# Antibody Fv edits against an Acinetobacter DUF305 protein

The target is a DUF305 domain-containing protein from Acinetobacter.

Target sequence: MSEQQSATTSNSNDSSEFYSLSTRAYMELTSRMHADMQINYTGNADIDFMRGMIPHHQVVVDMAKVALKYGYDPEVRMLAKNMILAQDIDIKVINAWLKRHFL

Starting Fv, with heavy (HC) and light (LC) chains each numbered sequentially: VH: EVQLQQSGPELVRPGASMKISCKASGYTFTDQYMNWVKQSHGKNLEWIGLIQPGRGLTSYNQKFKGKATLTVDKSSSTAYMELLSLTSEDSAVYYCARDYFNPKDDLPFAYWGQGTTLTVSS VL: QAVVTQESALTTSPGETVTLTCRSSTGAVGDGLYANWVQEKPDHLFTGLIGGTSKRIPGVPARFSGSLIGDKAALTITGAQTEDEAIYFCALEEEVHFVFGGGTKLTVL

Here is the predicted structure of the unmutated complex.
Amino acid sequence: MSEQQSATTSNSNDSSEFYSLSTRAYMELTSRMHADMQINYTGNADIDFMRGMIPHHQVVVDMAKVALKYGYDPEVRMLAKNMILAQDIDIKVINAWLKRHFL
Amino acid sequence: EVQLQQSGPELVRPGASMKISCKASGYTFTDQYMNWVKQSHGKNLEWIGLIQPGRGLTSYNQKFKGKATLTVDKSSSTAYMELLSLTSEDSAVYYCARDYFNPKDDLPFAYWGQGTTLTVSS
Amino acid sequence: QAVVTQESALTTSPGETVTLTCRSSTGAVGDGLYANWVQEKPDHLFTGLIGGTSKRIPGVPARFSGSLIGDKAALTITGAQTEDEAIYFCALEEEVHFVFGGGTKLTVL
């Protein structure tokens, strides 16, 4: 988020107009992450961990997708691809556990 | 020299399963994604999926989930694709294809195996 | 699911410049979609040409170049040669998935 949030001449009031498309995408993900992390805890550590890890894994996947959409560095792209593949496995395990426990 | 040597042609009955191998040489097998591609008699290509050999991580075209299973044997630098519940629609030529990767380039489908012809007939 | 469209056939002559195109039904190439070009010659001989939309795979002749034209990917052969007669496929890459086009048969007469 830009620290230069002053209203100035006619309609220029948000330094986010200088951000690249990738920066705007990362900032949107951060905002949605805060909302998605607002889960209702049950007091059961296993349930709360499994439910909370879905949005954590999804943020990792979504950030990797932004890197693949806008980024060109082969090493970064390779890491992002590997992270997507790995998080998909964990998300499937988590969802299967929740389903078996009627959650 | 980079080489991808696939297993030979197969004639199988409907309902069977079969496994195609792709033996890699000339590079560090665990460093590059291996893709699998189907070529149907109409010359169409379909991407089946990929495997990251170092960790065995996979991603599949949704059409091939349940049909294809990708694995590797790191000790022999060999990638495998198993096809299940074969039908005549699975008759095709199948390829492995690897990326060209270095710190400057990640270029998919750079080098291809010679193809494995699968014929499914009753 | 994306549909990737290529010209079915093109004819050119030795020494001419020819451009093959590749379009996605779901968006502009270059907006998170990367084009990869592959050549198929007789007896199922596949070789990669271009990856990352514009980067030549090592060993590919300089007459092959990749670019964007509007919302499509393009493979340009500058000074086509008779040995360039082949089928050319594009594979559009989004994230970790690929969709192949139907291929363009290039005839060099």
């Amino acid at each position: 988020m830009s620290e230069q949030q002053s209203a100035t001449t006619s309609n220029s009031n948000d330094s986010s107009e200088f951000y690249s498309l990738s920066t705007r995408a990362y900032m949107e993900l951060t905002s949605r992450m805060h909302a998605d992390m607002q889960i209702n805890y049950t007091g059961n550590a296993d349930i709360d961990f499994m439910r909370g890890m879905i949005p954590h894994h999804q943020v990792v996947v979504d950030m990797a997708k932004v890197a693949l959409k806008y980024g060109y560095d082969p090493e970064v792209r390779m890491l992002a691809k590997n992270m997507i593949l790995a998080q998909d496995i964990d998300i499937k395990v988590i969802n299967a556990w929740l389903k078996r426990h009627f959650l | 020299e980079v080489q991808l040597q696939q297993s030979g042609p197969e004639l199988v009955r409907p309902g069977a399963s079969m496994k195609i191998s792709c033996k890699a040489s000339g590079y560090t097998f665990t460093d590059q994604y291996m893709n699998w591609v189907k070529q149907s008699h109409g010359k169409n290509l379909e991407w089946i999926g990929l495997i990251q050999p170092g960790r065995g991580l996979t991603s599949y075209n949704q059409k091939f989930k349940g049909k294809a299973t990708l694995t590797v044997d790191k000790s022999s630098s060999t990638a495998y694709m198993e096809l299940l519940s074969l039908t005549s629609e699975d008759s095709a030529v199948y390829y492995c294809a690897r990326d060209y990767f270095n710190p400057k380039d990640d270029l998919p489908f750079a080098y291809w195996g010679q193809g494995t012809t699968l014929t499914v007939s009753s | 699911q994306a549909v990737v469209t290529q010209e079915s056939a093109l004819t050119t002559s030795p020494g001419e410049t020819v451009t093959l195109t590749c379009r996605s039904s779901t968006g502009a190439v270059g907006d998170g979609l990367y084009a990869n070009w592959v050549q198929e010659k007789p007896d199922h001989l596949f070789t990669g040409l271009i990856g990352g939309t514009s980067k030549r795979i090592p060993g590919v002749p300089a007459r092959f170049s990749g670019s964007l034209i509007g919302d499509k990917a393009a493979l340009t052969i500058t000074g086509a040669q008779t040995e360039d007669e082949a089928i050319y496929f594009c594979a559009l890459e989004e994230e970790v998935h690929f969709v192949f086009g139907g291929g363009t048969k290039l005839t060099v007469l």

All structures and binding effects described here are computed predictions, not measurements.

## 1. HC Y33E

HC Y33E vs. the starting design: about equivalent in predicted binding. In CDR-H1, Tyr33 lies against target Met78 and Lys81 and hydrogen-bonds to target Asn82, whereas glutamate keeps only the Met78 contact. The contacts do not explain why this loss is tolerated. The starting sequence remains the working design.

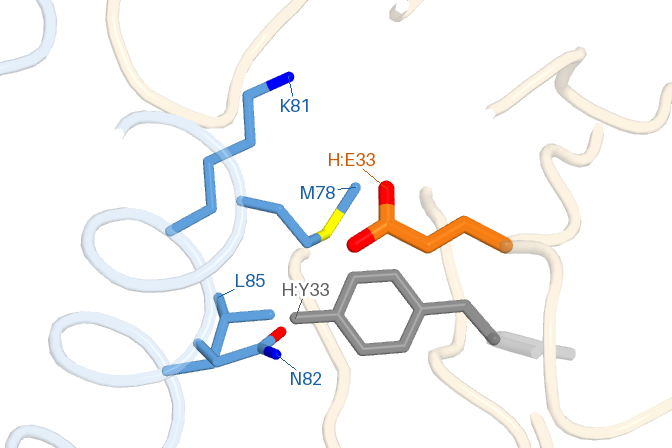
HC Y33E beside target Met78, Lys81, Asn82 and Leu85, with the old side chain gray, the new one orange and target residues blue. In every panel, a dashed line is a polar contact in that particular model; some don't hold up in repeat predictions, and the text doesn't count them.

## 2. LC E95Q and V96Y

The binder with LC E95Q and V96Y is expected to bind far less avidly than the working design. In CDR-L3, Glu95 forms a salt bridge with target Lys65, and Val96 fits against target Lys81 and Ile84. The mutant cannot be placed reliably on the target. Tyrosine may be too bulky for the valine's site, but the edits are not tested separately. Both are dropped.

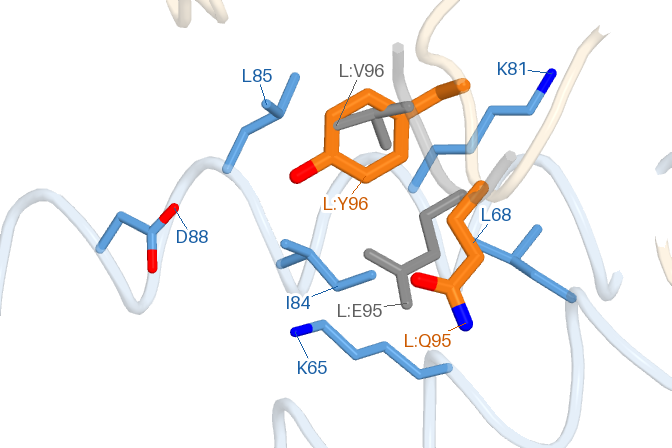
LC E95Q and V96Y with target Lys65, Lys81, Ile84 and Leu85.

## 3. HC T58I

In CDR-H2, HC T58I is predicted to strengthen binding. Both side chains only graze target Leu85, but neighboring HC Leu57 gains contact with target Asn82. The benefit may therefore be indirect, through a small adjustment of the loop. The edit enters the working design.

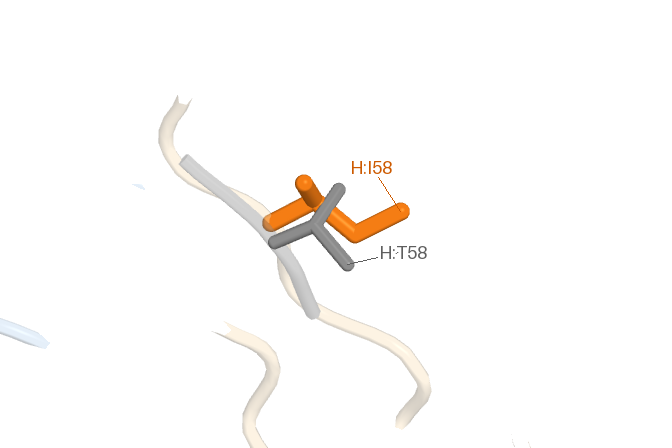
HC T58I, with no target residue near enough to be drawn.

## 4. HC R55V

HC R55V vs. the working design: weaker predicted binding. Arg55 in CDR-H2 has only marginal contact with target Ala86, and valine makes no consistent contact. So small a difference does not readily account for the result. Arg55 stays.

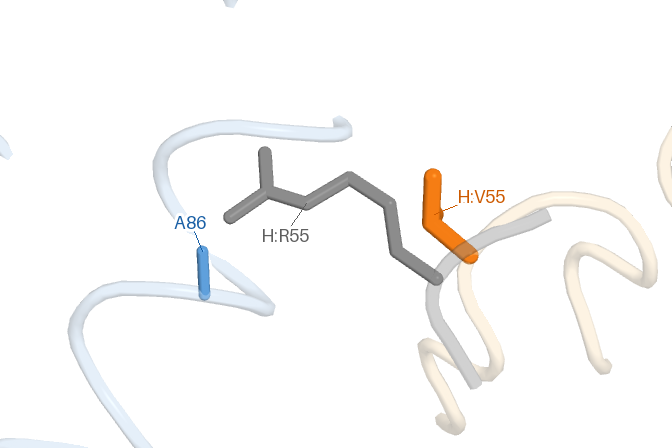
HC R55V near target Ala86.

## 5. LC Y34R and E95D

With LC Y34R and E95D, the binder is expected to bind more avidly than the working design. In CDR-L1, arginine keeps the tyrosine's contact with target Arg77, but brings like charges together and gives up hydrogen bonds to the backbone of target Leu68 and Lys69. The shorter LC Asp95 still touches target Lys65 without the salt bridge, and LC Val96 loses contact with target Leu85. These apparent losses leave the gain unexplained. Both edits are carried forward.

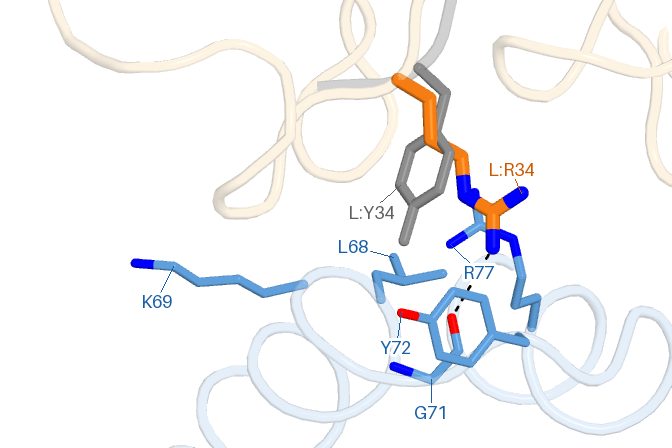
LC Y34R with target Leu68, Lys69, Tyr72 and Arg77.

## 6. HC L50F, Q52Y and D106E with LC E94K

Taken together, HC L50F, Q52Y and D106E with LC E94K strengthen modelled binding. In CDR-H2, glancing contacts become closer packing: Phe50 against target Leu85, and Tyr52 against target Asn82 and now Met78. In CDR-H3, Glu106 keeps the aspartate's contact with target Pro74 and its salt bridges to Arg77 and Lys81, and also lies along Arg77. LC position 94 has no stable contact before or after.

Elsewhere, HC Ser59 and LC Val96 gain contact with target Leu85, and LC Asp31 forms a salt bridge with target Lys69. Larger side chains plausibly fill gaps along the target helix, although no single edit can be credited. All four join the working design.

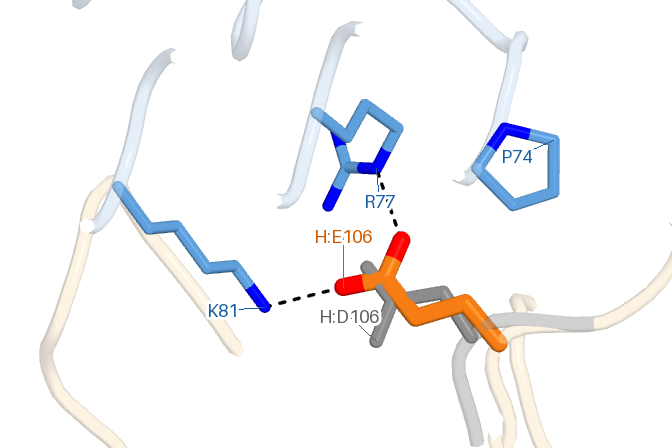
HC D106E with target Pro74, Arg77 and Lys81.

## 7. HC Y33F with LC E93V

HC Y33F with LC E93V vs. the working design: far weaker predicted binding. HC Phe33 still meets target Met78 and Lys81 but lacks the hydroxyl that bonds to Asn82. In CDR-L3, Val93 forfeits the glutamate's salt bridges to target Arg77 and Lys81.

Nearby contacts rearrange: HC Arg55 bonds to target Asn82, LC Arg34 shifts from target Arg77 to Lys69 and Tyr72, and HC Ser59 and LC Val96 lose target Leu85 and Ile84, respectively. Either lost polar interaction could contribute to the decline, and neither edit is kept.

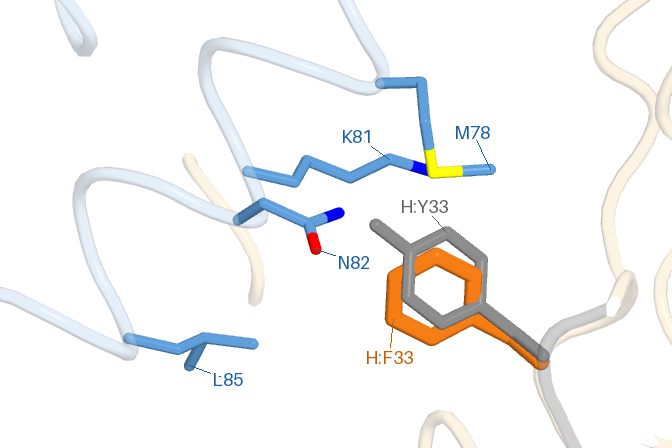
HC Y33F with target Met78, Lys81, Asn82 and Leu85.

## 8. HC E106K

The binder with HC E106K is predicted to bind less avidly than the working design. Lysine rests against target Pro74 and Met78, but replaces the salt bridges to Arg77 and Lys81 with a positive charge near Lys81. HC Phe101 and Pro103 also lose target Glu75, while LC Arg34 trades target Arg77 for backbone hydrogen bonds. Charge reversal at this basic patch is the likely cause, and Glu106 is retained.

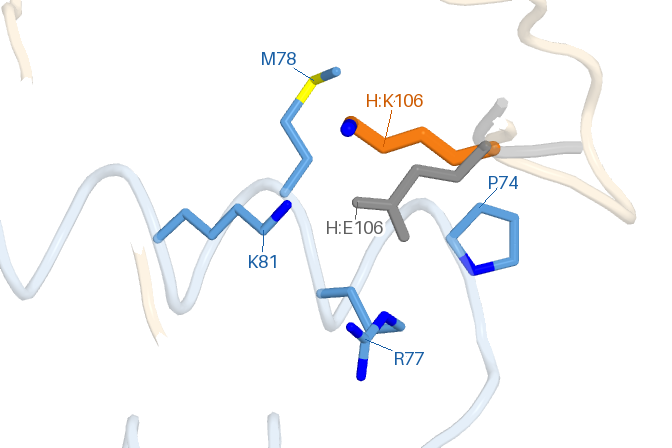
HC E106K with target Pro74, Arg77, Met78 and Lys81.

## 9. LC R34G

In CDR-L1, LC R34G weakens computed binding. Arginine lies against target Arg77, whereas glycine has no lasting contact. The packing may be worth more than the repulsion costs, or glycine may loosen the loop. The working design keeps Arg34.

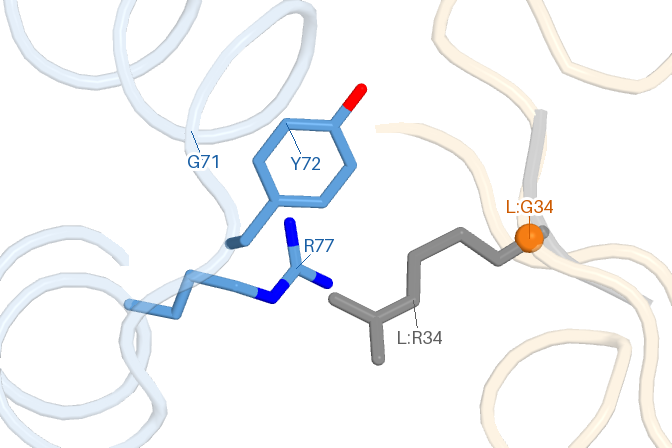
LC R34G with target Gly71, Tyr72 and Arg77.

## 10. HC F101Y

HC F101Y vs. the working design: roughly equivalent in modelled binding. This CDR-H3 ring keeps its contacts with target Pro74 and Met78 and loses the one with Glu75. Either aromatic residue appears to cover the nonpolar patch adequately. The edit is not adopted.

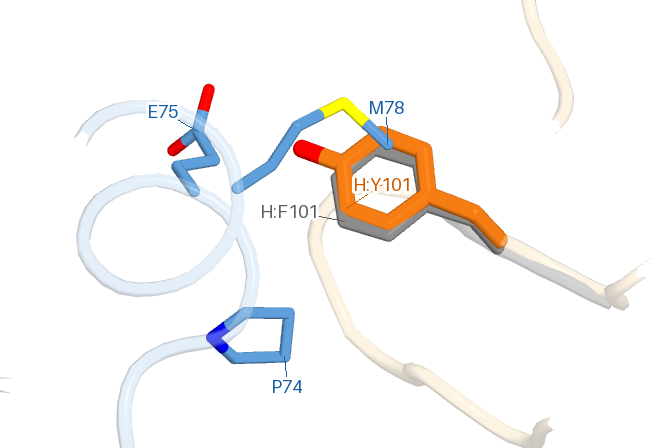
HC F101Y with target Pro74, Glu75 and Met78.

## 11. HC F50Y

With HC F50Y, the binder is expected to bind about as avidly as the working design. Phenylalanine sits against target Leu85, while tyrosine only brushes Leu85 and Lys81. Close packing from this position thus seems dispensable. Phe50 remains.

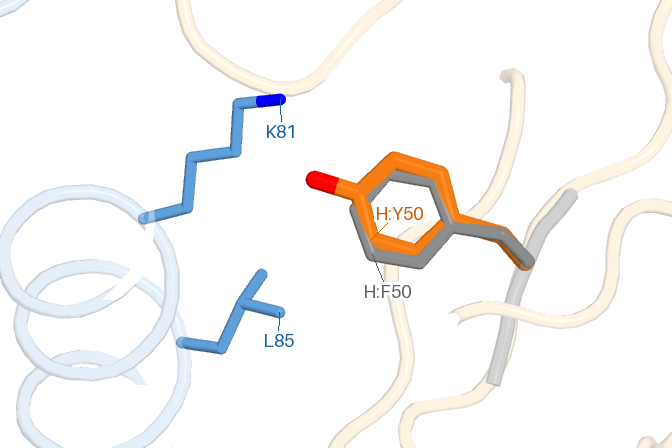
HC F50Y with target Lys81 and Leu85.

## 12. HC Y33W, Y52F, L57R and I58T

Across CDR-H1 and CDR-H2, HC Y33W, Y52F, L57R and I58T weaken predicted binding. Trp33 spreads over target Met78, Lys81, Asn82 and Leu85 but loses the hydrogen bond to Asn82. HC Phe52 keeps only target Met78, and HC Arg57 exchanges packing against target Asn82 for a bond to its backbone. HC Phe50 loses target Leu85.

The mutant also reverses the favorable T58I, so the cause cannot be assigned to one edit. The set is discarded.

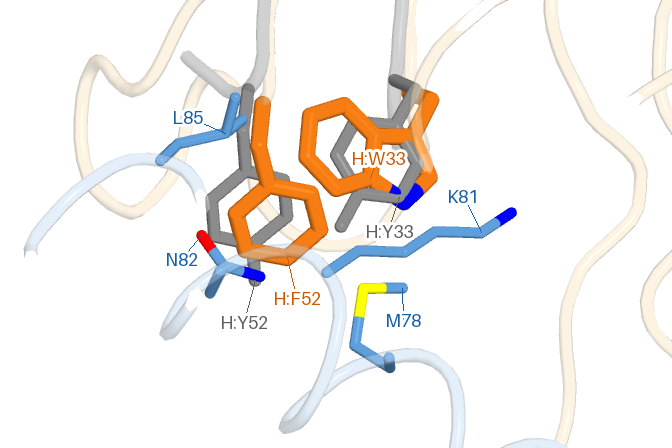
HC Y33W and Y52F with target Met78, Lys81, Asn82 and Leu85.

## 13. HC Y33F with LC D95P

HC Y33F with LC D95P vs. the working design: much weaker computed binding. As in mutant 7, HC Arg55 takes over hydrogen bonding to target Asn82 from position 33, and HC Ser59 loses target Leu85. LC Pro95 keeps contact with target Lys65 and adds Leu68, but removes a negative charge and may constrain CDR-L3.

Two large losses now involve Y33F, which suggests a role for the hydroxyl. However, Y33F is never tested alone, and Y33E loses the same bond without evident cost in the starting design. Neither edit is retained.

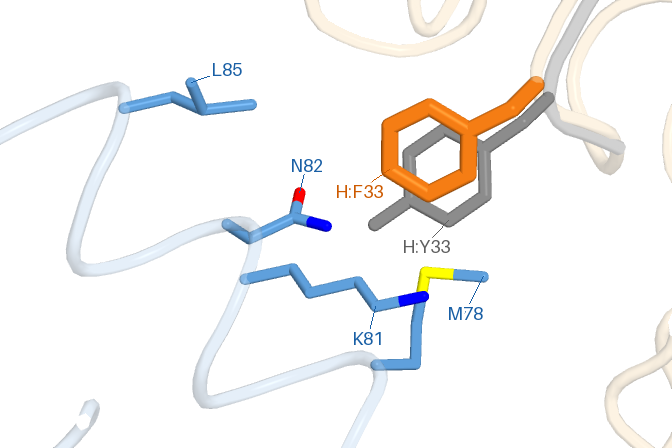
HC Y33F beside target Met78, Lys81, Asn82 and Leu85.

## 14. HC Y52H, F101Y and P103A with LC R34L

The binder with HC Y52H, F101Y and P103A plus LC R34L is predicted to bind less avidly than the working design. HC His52 loses target Met78 and Asn82, LC Leu34 scarcely reaches target Arg77, and HC Tyr33 loses target Lys81. HC Ala103 preserves the proline's contact with target Glu75. Because F101Y alone is neutral, thinner packing at HC 52 and LC 34 is a plausible cause. The working design is unchanged.

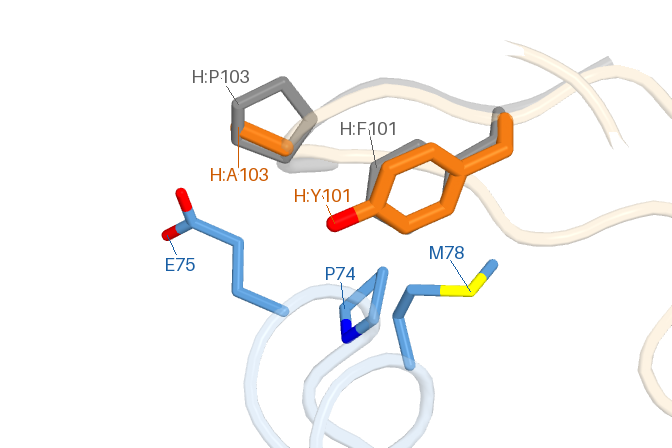
HC F101Y and P103A with target Pro74, Glu75 and Met78.

## 15. HC P103F and K104I with LC E93D and V96F

In the two CDR3 loops, HC P103F and K104I with LC E93D and V96F greatly weaken predicted binding. Beforehand, HC Pro103 meets target Glu75, HC Lys104 skims target Pro74, and LC Glu93 and Val96 both engage target Lys81. No dependable bound structure emerges for the mutant. Crowding by an aromatic residue at LC 96 would agree with mutant 2, though the shorter acid or the HC edits could also be responsible. All are dropped.

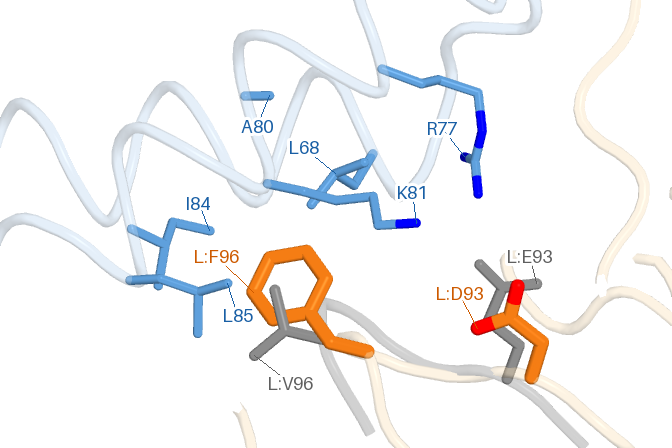
LC E93D and V96F with target Arg77, Lys81, Ile84 and Leu85.

## 16. HC D31K, S59H and F101I with LC D95L

HC D31K, S59H and F101I with LC D95L vs. the working design: far weaker modelled binding. In the working design, HC Asp31 grazes target Met78, HC Ser59 meets target Leu85, HC Phe101 covers target Pro74, Glu75 and Met78, and LC Asp95 touches target Lys65. The mutant's placement is too uncertain for contacts to explain the loss. None of the edits is kept.

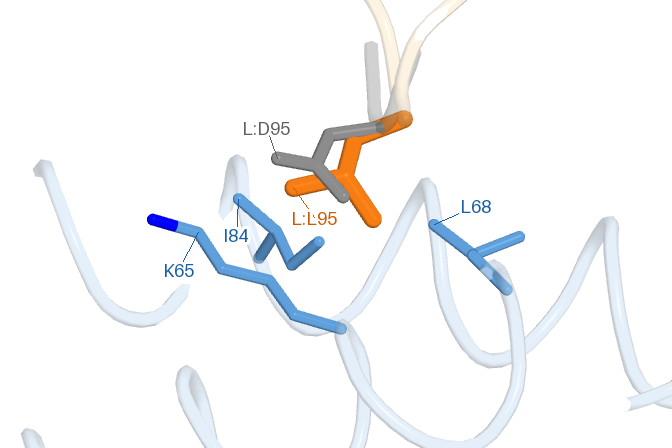
LC D95L, with the mutant laid onto the earlier design's pose, beside target Lys65, Leu68 and Ile84.

## 17. HC Y52F and R55M

With HC Y52F and R55M, the binder is expected to bind about as avidly as the working design. Phe52 preserves packing against target Met78 and Asn82, suggesting that the ring matters more than its hydroxyl. HC Met55 stays loosely near target Asn82 and loses the arginine's faint contact with Ala86. The edits are not adopted.

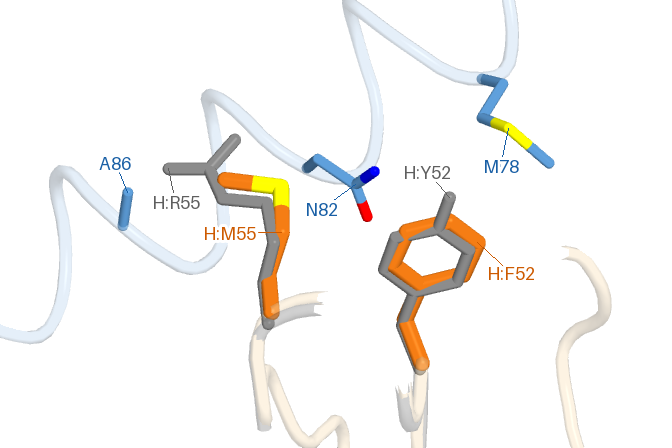
HC Y52F and R55M with target Met78, Asn82 and Ala86.

## Final design and target preferences

The best design is mutant 6, whose predicted binding is far stronger than that of the start. It carries HC L50F, Q52Y, T58I and D106E with LC Y34R, E94K and E95D.

Final sequence: VH: EVQLQQSGPELVRPGASMKISCKASGYTFTDQYMNWVKQSHGKNLEWIGFIYPGRGLISYNQKFKGKATLTVDKSSSTAYMELLSLTSEDSAVYYCARDYFNPKDELPFAYWGQGTTLTVSS VL: QAVVTQESALTTSPGETVTLTCRSSTGAVGDGLRANWVQEKPDHLFTGLIGGTSKRIPGVPARFSGSLIGDKAALTITGAQTEDEAIYFCALEKDVHFVFGGGTKLTVL

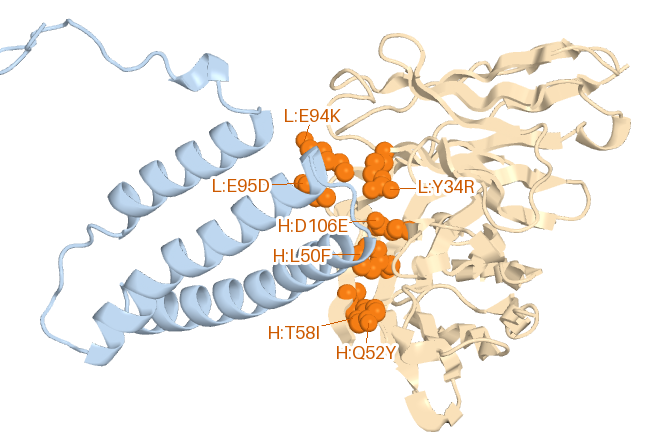
The final complex, with the target pale blue, the binder pale orange and side chains that differ from the start as orange spheres.

The predictions favor acidic side chains facing target Arg77 and Lys81, supplied by HC Glu106 and LC Glu93. They also favor packing along the same helix: aromatic rings at HC 52 and 101 around target Met78, and HC Leu57 and a compact LC Val96 around target Leu85. Phenylalanine and tyrosine perform similarly at HC 50, 52 and 101. HC Tyr33, bonded to target Asn82, is the cautious choice at its position. HC Ile58 and LC Arg34 are preferred for reasons their contacts only partly reveal.

The predictions disfavor lysine at HC 106, valine at HC 55 and glycine at LC 34. On the less direct evidence of combined edits, they also argue against aromatic bulk at LC 96, replacing LC Glu93, uncharged residues at LC 95, and phenylalanine or tryptophan at HC 33.